# Designing a minibinder against a Streptomyces carboxymuconolactone decarboxylase-like domain protein

Target sequence: MNHPADRLARGRAMMHLISPRLGGDMTDGLHEVAPDFEELLLGFAFADVWARDVLPLRERALVRLGALTALGAPATATRANIDSALRAGLSREEVSEAILQTLPYAGFPHAIASLEILRDSTTPPSCRDA

Starting 70-residue binder: SYEEELKILEDMLEFFRRYLRKKERQMAAVRASGDRSARAQRQLEGLATEIRLARESIADVERDLRELQQ

Here is the predicted structure of the unmutated complex.
Amino acid sequence: MNHPADRLARGRAMMHLISPRLGGDMTDGLHEVAPDFEELLLGFAFADVWARDVLPLRERALVRLGALTALGAPATATRANIDSALRAGLSREEVSEAILQTLPYAGFPHAIASLEILRDSTTPPSCRDA
Amino acid sequence: SYEEELKILEDMLEFFRRYLRKKERQMAAVRASGDRSARAQRQLEGLATEIRLARESIADVERDLRELQQ
Repeated sequence: MNHPADRLARGRAMMHLISPRLGGDMTDGLHEVAPDFEELLLGFAFADVWARDVLPLRERALVRLGALTALGAPATATRANIDSALRAGLSREEVSEAILQTLPYAGFPHAIASLEILRDSTTPPSCRDA
Repeated sequence: SYEEELKILEDMLEFFRRYLRKKERQMAAVRASGDRSARAQRQLEGLATEIRLARESIADVERDLRELQQ
């Protein structure tokens, strides 16, 4: 069983590894109205769920991107997850394909919103280019 | 507090070092298998990315630790 401090550290590490853009900003000021919010977000979502590694990092990113597109998630969340997918090594073509695969369920408006965010995103440098 | 922040950063560093060792072992195992299939090559590419991200994260945490301890 993990101690609360260990779980928080694992959650912060997982968020830093996958999507540093989400780190910190989502919890600023929220503890004032929801004192346990940071532990719930970092502990449950990142340490308990996101850290599960039966699927490789890239495949986990595809699942989350598909879900966010289908839900019509706020642009900030979708942008962070597109950036995370590219950071995990997915190509822009693979990200575009994941969005397109949602069309039969998500419909065109949600897919268009995600595709517009992809259009405006930059691709991180490849390890081979170093 | 300083003590809480220090422990979080130290625990994060330990997490990333363990993560890095795990990915390095996985990469070595795939290379030792001799598997040259397209699937194995995609796996190696994914592992290389995860190793790079872990190393970058270690450097970030080490920087944060130095700054905290000034």

The site on this decarboxylase-like target was mostly helical, spanning Ala9 to Leu17, Asp53 to Arg60, Arg87 to Gly89, and Ser126. Binder helix 1 lay mainly along the first stretch, while helix 2 reached target Leu57, Arg87 and Ala88.

All structures and outcomes here were predicted by computation, and none was checked by measurement. Each candidate was made from the current lead, initially the starting binder, and compared with it. Replacements always refer to the binder.

## Around target Ala13 and His16

Met12→Phe + Gln26→Lys, both in helix 1, was inferior by the score. The ring kept methionine's contacts with target Arg12 and Ala13 but not Ala9, and neither residue at 26 engaged the target steadily. Hydrogen bonds from binder Arg42 to target Arg58 and from binder Asp60 to target His16 also disappeared.

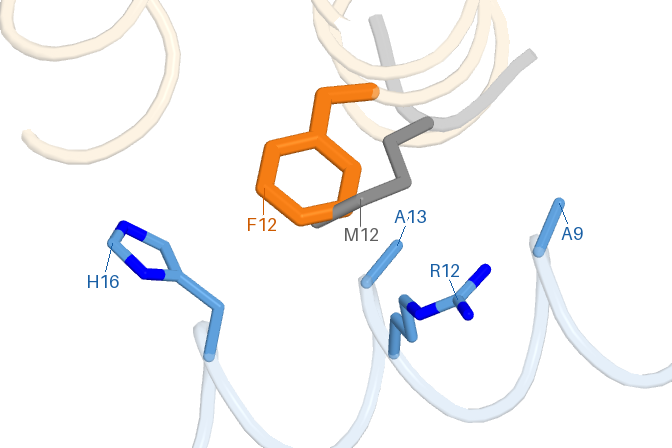
Met12→Phe, with the old side chain in gray, the new one in orange, and target Ala9, Arg12, Ala13 and His16 in blue. Only one of the repeated predictions is pictured each time, with dashes for its possible hydrogen bonds; only those that persist from model to model count as bonds in the text.

With Arg42→Pro + Asp60→Glu in helix 2, predicted affinity fell. Proline gave up arginine's salt bridge to target Glu94 and its backbone hydrogen bond to target Arg58, while Glu60 still bonded to target His16 but no longer rested against it. Either loss, or proline's tendency to disturb helices, could have contributed.

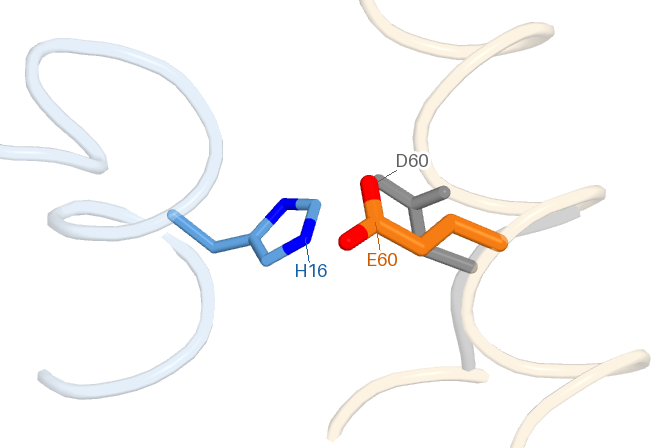
Asp60→Glu beside target His16.

Ser57→Tyr, in helix 2, was far inferior by the score. Serine had only grazed target His16 and Leu17, and the candidate could not be placed reliably on the target. There was probably too little room for a large ring.

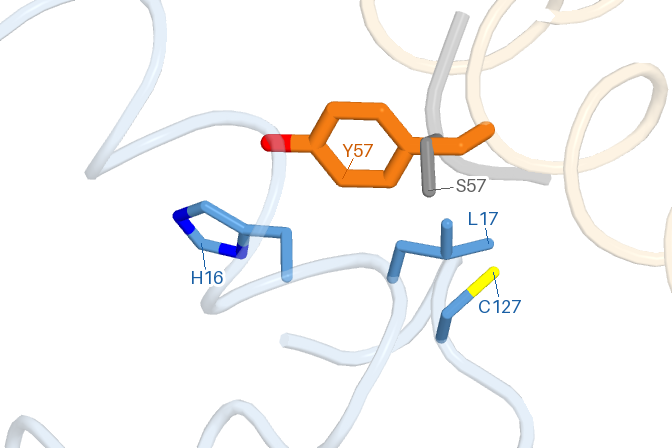
Ser57→Tyr with target His16, Leu17 and Cys127.

Met12→Phe + Phe16→His + Tyr19→Phe + Glu56→Asp improved the modelled interface and became the current lead. Phe12 lay against target Arg12, Ala13 and His16. Binder His16 preserved the old ring's contacts and added a hydrogen bond to the target's own His16, which a phenyl ring cannot form. Phe19 reached target Leu57 as well as Leu17, a plausible fit for a ring without a hydroxyl, while position 56 stayed free.

Elsewhere, binder Glu50 gained a hydrogen bond to the backbone of target Leu57, and binder Leu53 met target Leu17. The hydrogen bonds from binder Arg42 and Asp60 were again lost, so they seemed dispensable. No single replacement could be credited.

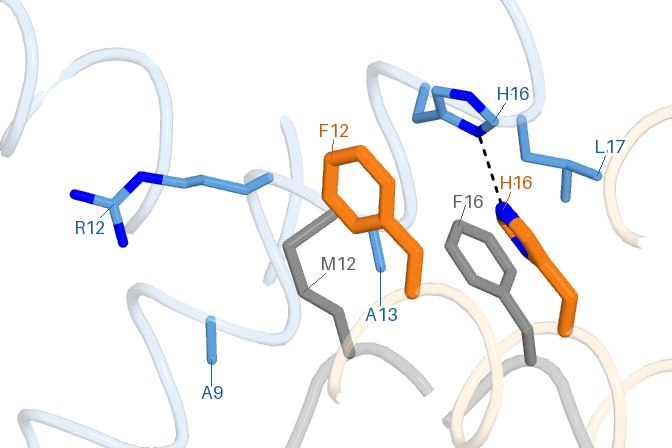
Met12→Phe and Phe16→His with target Ala9, Arg12, Ala13, His16 and Leu17.

## Helix 2 opposite target Leu17

Predicted affinity fell sharply with Ala54→Met. Alanine had just brushed target Leu17, and methionine left no dependable binding arrangement, suggesting that a longer side chain did not fit the existing geometry.

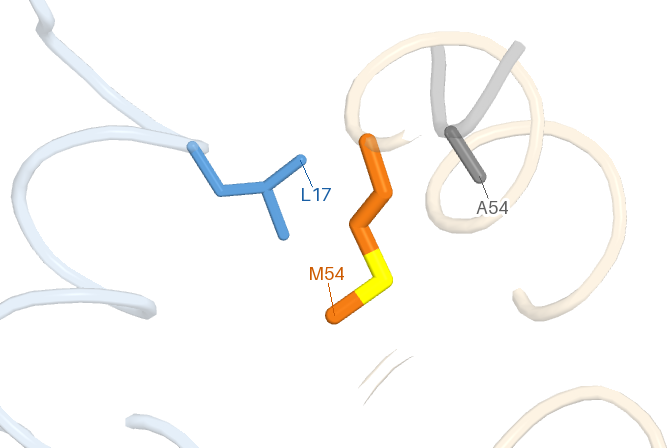
Ala54→Met beside target Leu17.

Leu53→Glu made the modelled interface deteriorate greatly. Leucine had touched both target Leu17 and Arg87, whereas glutamate kept only Arg87. Binder Phe15 also lost target Arg10, although binder Asp56 picked up target Arg128. Placing a charge beside hydrophobic Leu17 was the likely cost.

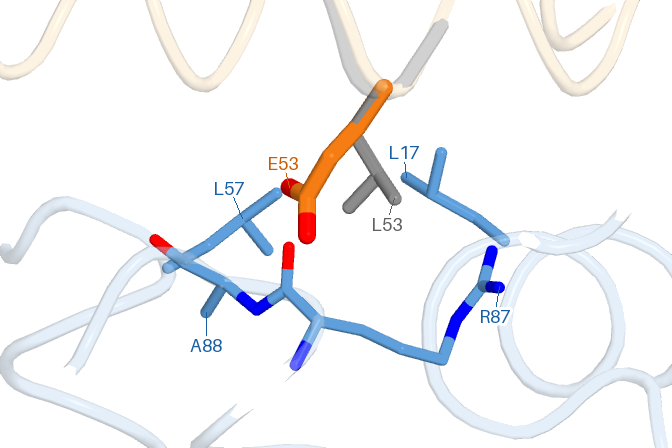
Leu53→Glu among target Leu17, Leu57, Arg87 and Ala88.

The candidate Lys22→Asn + Ser57→Leu + Asp60→Glu + Val61→Lys was far inferior by the score, and its position on the target was uncertain. It removed the lysine that paired with target Asp53 and enlarged residues 57 and 61, both close to target His16. Crowding at 57 would agree with the tyrosine result, but the causes could not be separated.

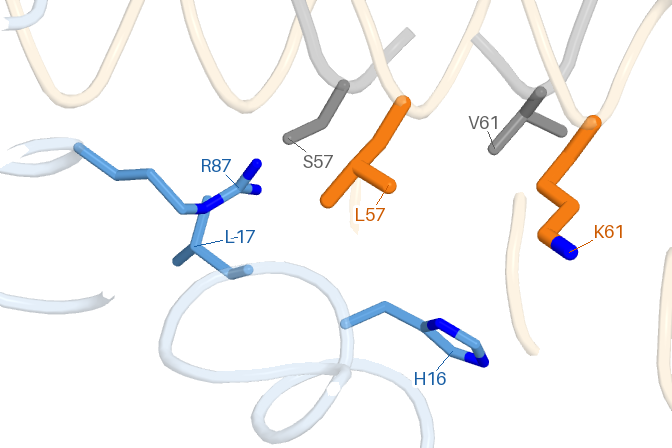
Ser57→Leu and Val61→Lys with target His16, Leu17 and Arg87.

## Helix 1, from target Asp53 to Arg12

Gln26→Lys alone left predicted affinity about level and was not kept. Lysine formed a salt bridge with target Asp53 where glutamine had made no lasting contact. Binder Lys22 already paired with that aspartate, so another partner may have added little.

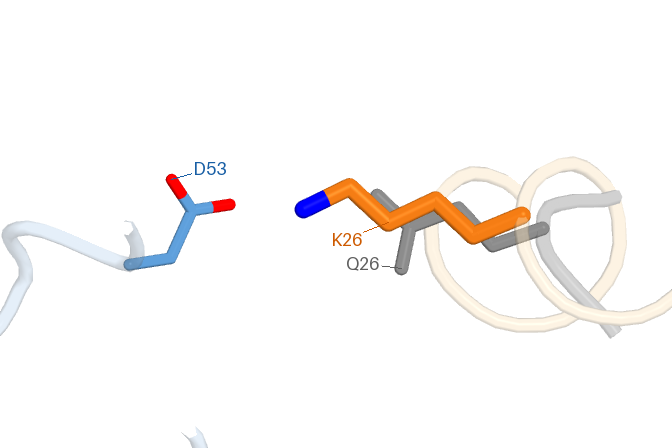
Gln26→Lys beside target Asp53.

The modelled interface deteriorated with Phe12→Tyr + Arg17→Gln + Lys22→Arg + Asp56→Asn. Tyr12 touched the same target residues as before, Arg22 retained the salt bridge, and positions 17 and 56 remained unengaged. Binder Glu50 came near the like charge of target Asp53, but the contacts offered no clear explanation.

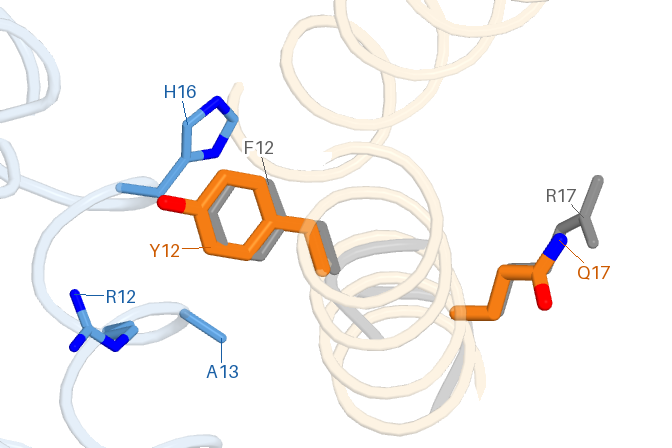
Phe12→Tyr and Arg17→Gln with target Arg12, Ala13 and His16.

## The patch at target Met14 and Leu17

For Phe15→Ala + Leu53→Phe + Arg55→Lys + Arg63→Val, predicted affinity fell steeply, and no trustworthy complex emerged. Alanine removed the ring covering target Arg10, Ala13 and Met14, while phenylalanine added bulk by target Leu17 and Arg87. These were the likelier causes, since neither replaced arginine had held a steady target contact.

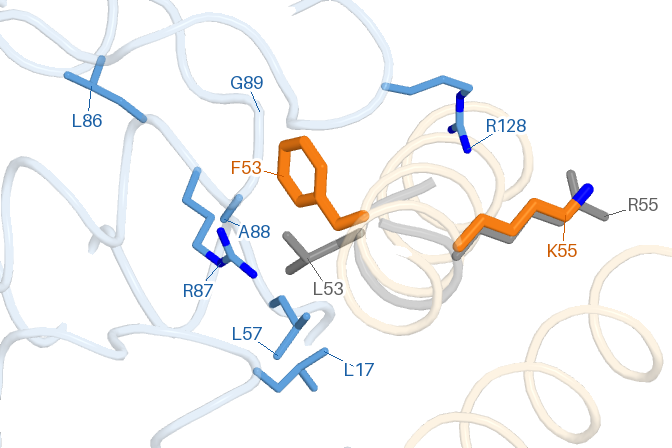
Leu53→Phe and Arg55→Lys, superimposed on the current lead's pose, with nearby target residues including Leu17, Leu57 and Arg87.

Ala54→Trp was inferior by the score. Tryptophan spread over target Ala13, Met14 and Leu17, but the binder shifted: its Phe15 slid from target Ala13 and Met14 toward Asp6 and Ala9, and its His16 left target Leu17. As with methionine, added bulk seemed incompatible with the original seating, though tryptophan found an alternative.

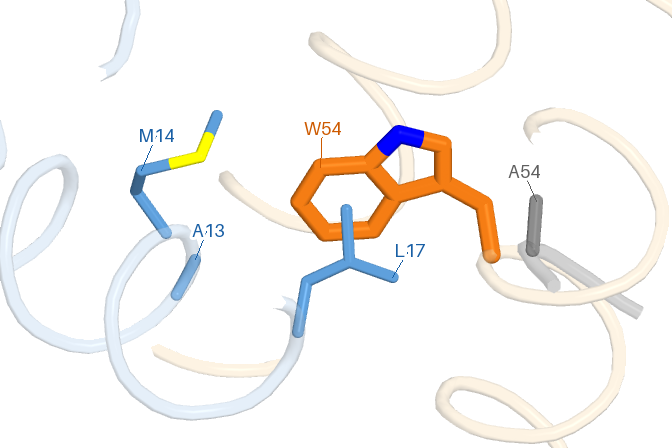
Ala54→Trp with target Ala13, Met14 and Leu17.

## Helix 2 near target Pro56, Arg58 and Ala88

With Gly46→Ala + Asp56→Glu, predicted affinity rose, and this candidate became the current lead. The new methyl group met target Pro56, which glycine had not engaged, while the restored Glu56 had no steady partner. Both replacements generally favor helices, so either could have helped. Binder Glu50 approached target Asp53 here too, so that like-charge pairing appeared tolerable.

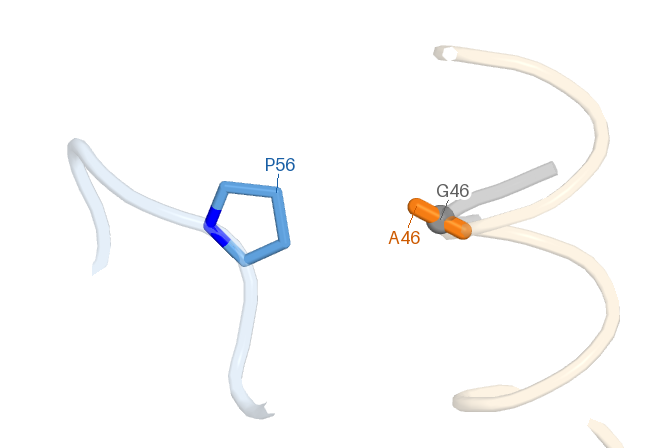
Gly46→Ala beside target Pro56.

Thr49→Asp was superior by the score and was carried forward as the current lead. Threonine had only skimmed target Ala88 and Gly89, whereas aspartate formed a salt bridge with target Arg58. Binder Arg52 also gained a hydrogen bond to the backbone of target Arg87. The new charge pair was the most direct explanation.

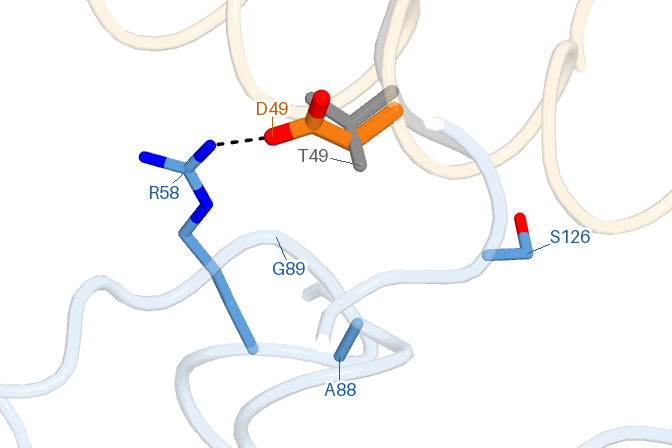
Thr49→Asp with target Arg58, Ala88, Gly89 and Ser126.

Under Asp49→Tyr + Leu53→Met, the modelled interface deteriorated severely. Tyrosine traded the salt bridge for contact with target Leu57, Arg58 and Ala88 through Leu90. Methionine kept target Leu17 and left Arg87 for Ile18, Leu57 and Ala88. Broader contact apparently could not make up for the lost charge pair, leucine's fit, or both.

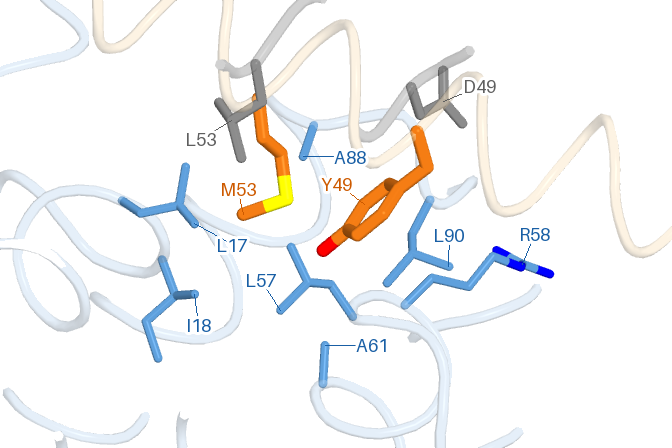
Asp49→Tyr and Leu53→Met with target residues including Leu17, Leu57, Arg58 and Ala88.

Asp49→Met + Glu56→Tyr lowered predicted affinity. Methionine lay against target Gly89, Cys127 and Arg128, and the previously free position 56 reached target Cys127 and Ala130. The salt bridge to target Arg58 and binder Arg52's hydrogen bond were gone, and packing near the target's C-terminus seemed a poor substitute.

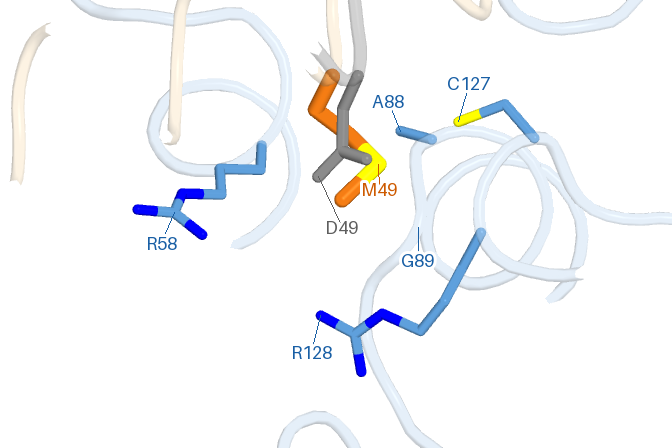
Asp49→Met with target Arg58, Ala88, Gly89, Cys127 and Arg128.

Glu56→Asn was roughly equivalent by the score, so the current lead stayed. Neither side chain held on to the target. Binder Arg52 lost its hydrogen bond to target Arg87 without evident cost, suggesting that this bond contributed little.

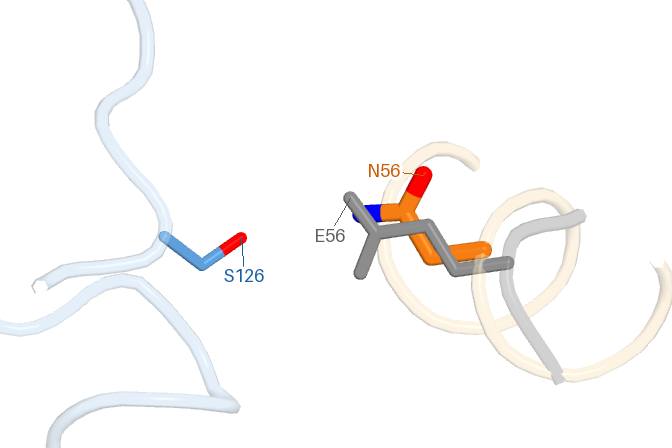
Glu56→Asn with target Ser126.

Asp49→Asn + Arg52→Lys + Glu56→Pro + Val61→Ala brought a large fall in predicted affinity. Neutral Asn49 bonded to the backbone of target Ala88 instead of pairing with Arg58, and Lys52 lost the bond to target Arg87. Pro56 and Ala61 made no steady contact, though proline may have distorted helix 2. In helix 1, binder His16 parted from target His16 and bonded to the backbone of target Ala13, while binder Lys23 lost a salt bridge to target Asp53.

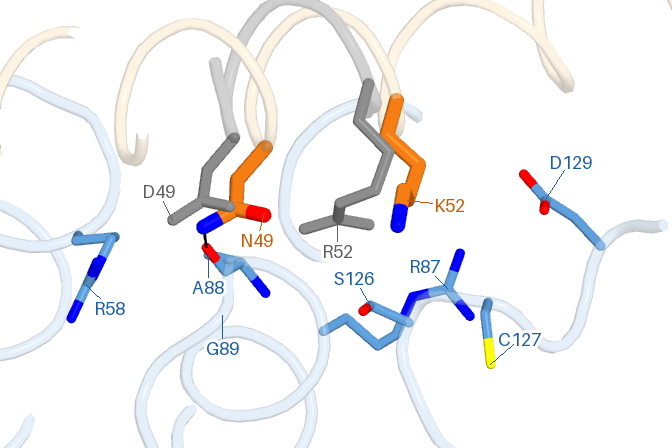
Asp49→Asn and Arg52→Lys with target residues including Arg58, Arg87 and Ala88.

## The whole interface

The best design was the Thr49→Asp candidate, which carried Met12→Phe + Phe16→His + Tyr19→Phe + Gly46→Ala + Thr49→Asp in all. It was far superior to the starting binder by the score, and its interface was predicted with confidence.

Final sequence: SYEEELKILEDFLEFHRRFLRKKERQMAAVRASGDRSARAQRQLEALADEIRLARESIADVERDLRELQQ

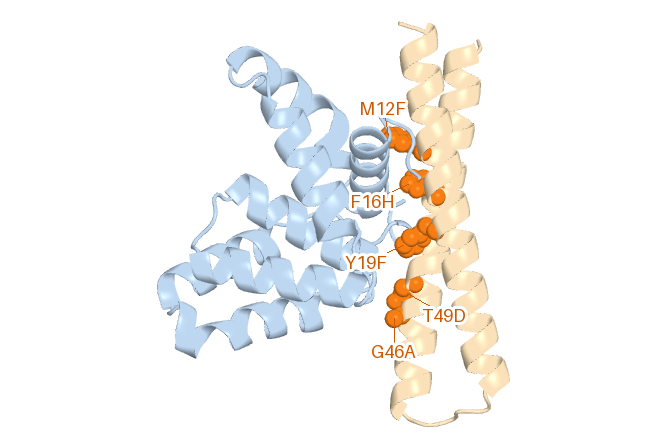
The final complex, with the target in pale blue, the binder in pale orange, and side chains that differ from the start as orange spheres.

On binder helix 1, the predictions favored a row of rings: Phe12 and Phe15 around target Ala13, a hydrogen-bonding His16 opposite target His16, and Phe19 against target Leu17 and Leu57. The rings at 12, 16 and 19 were adopted together, so their separate worth remained unknown. Binder Lys22 and Lys23 supplied positive charge for target Asp53, and a further lysine at 26 brought no clear gain.

On helix 2, they favored a small alanine at 46 against target Pro56, a negative aspartate at 49 for target Arg58, and hydrophobic leucine at 53 between target Leu17 and Arg87. Binder Glu50 added a hydrogen bond to the backbone of target Leu57.

The predictions disfavored bulk at binder positions 54 and 57 and negative charge at 53, along with combinations that put proline in helix 2 or removed Phe15 or Asp49. Touching more of the target did not raise predicted affinity when it shifted the binder or sacrificed the salt bridge to target Arg58.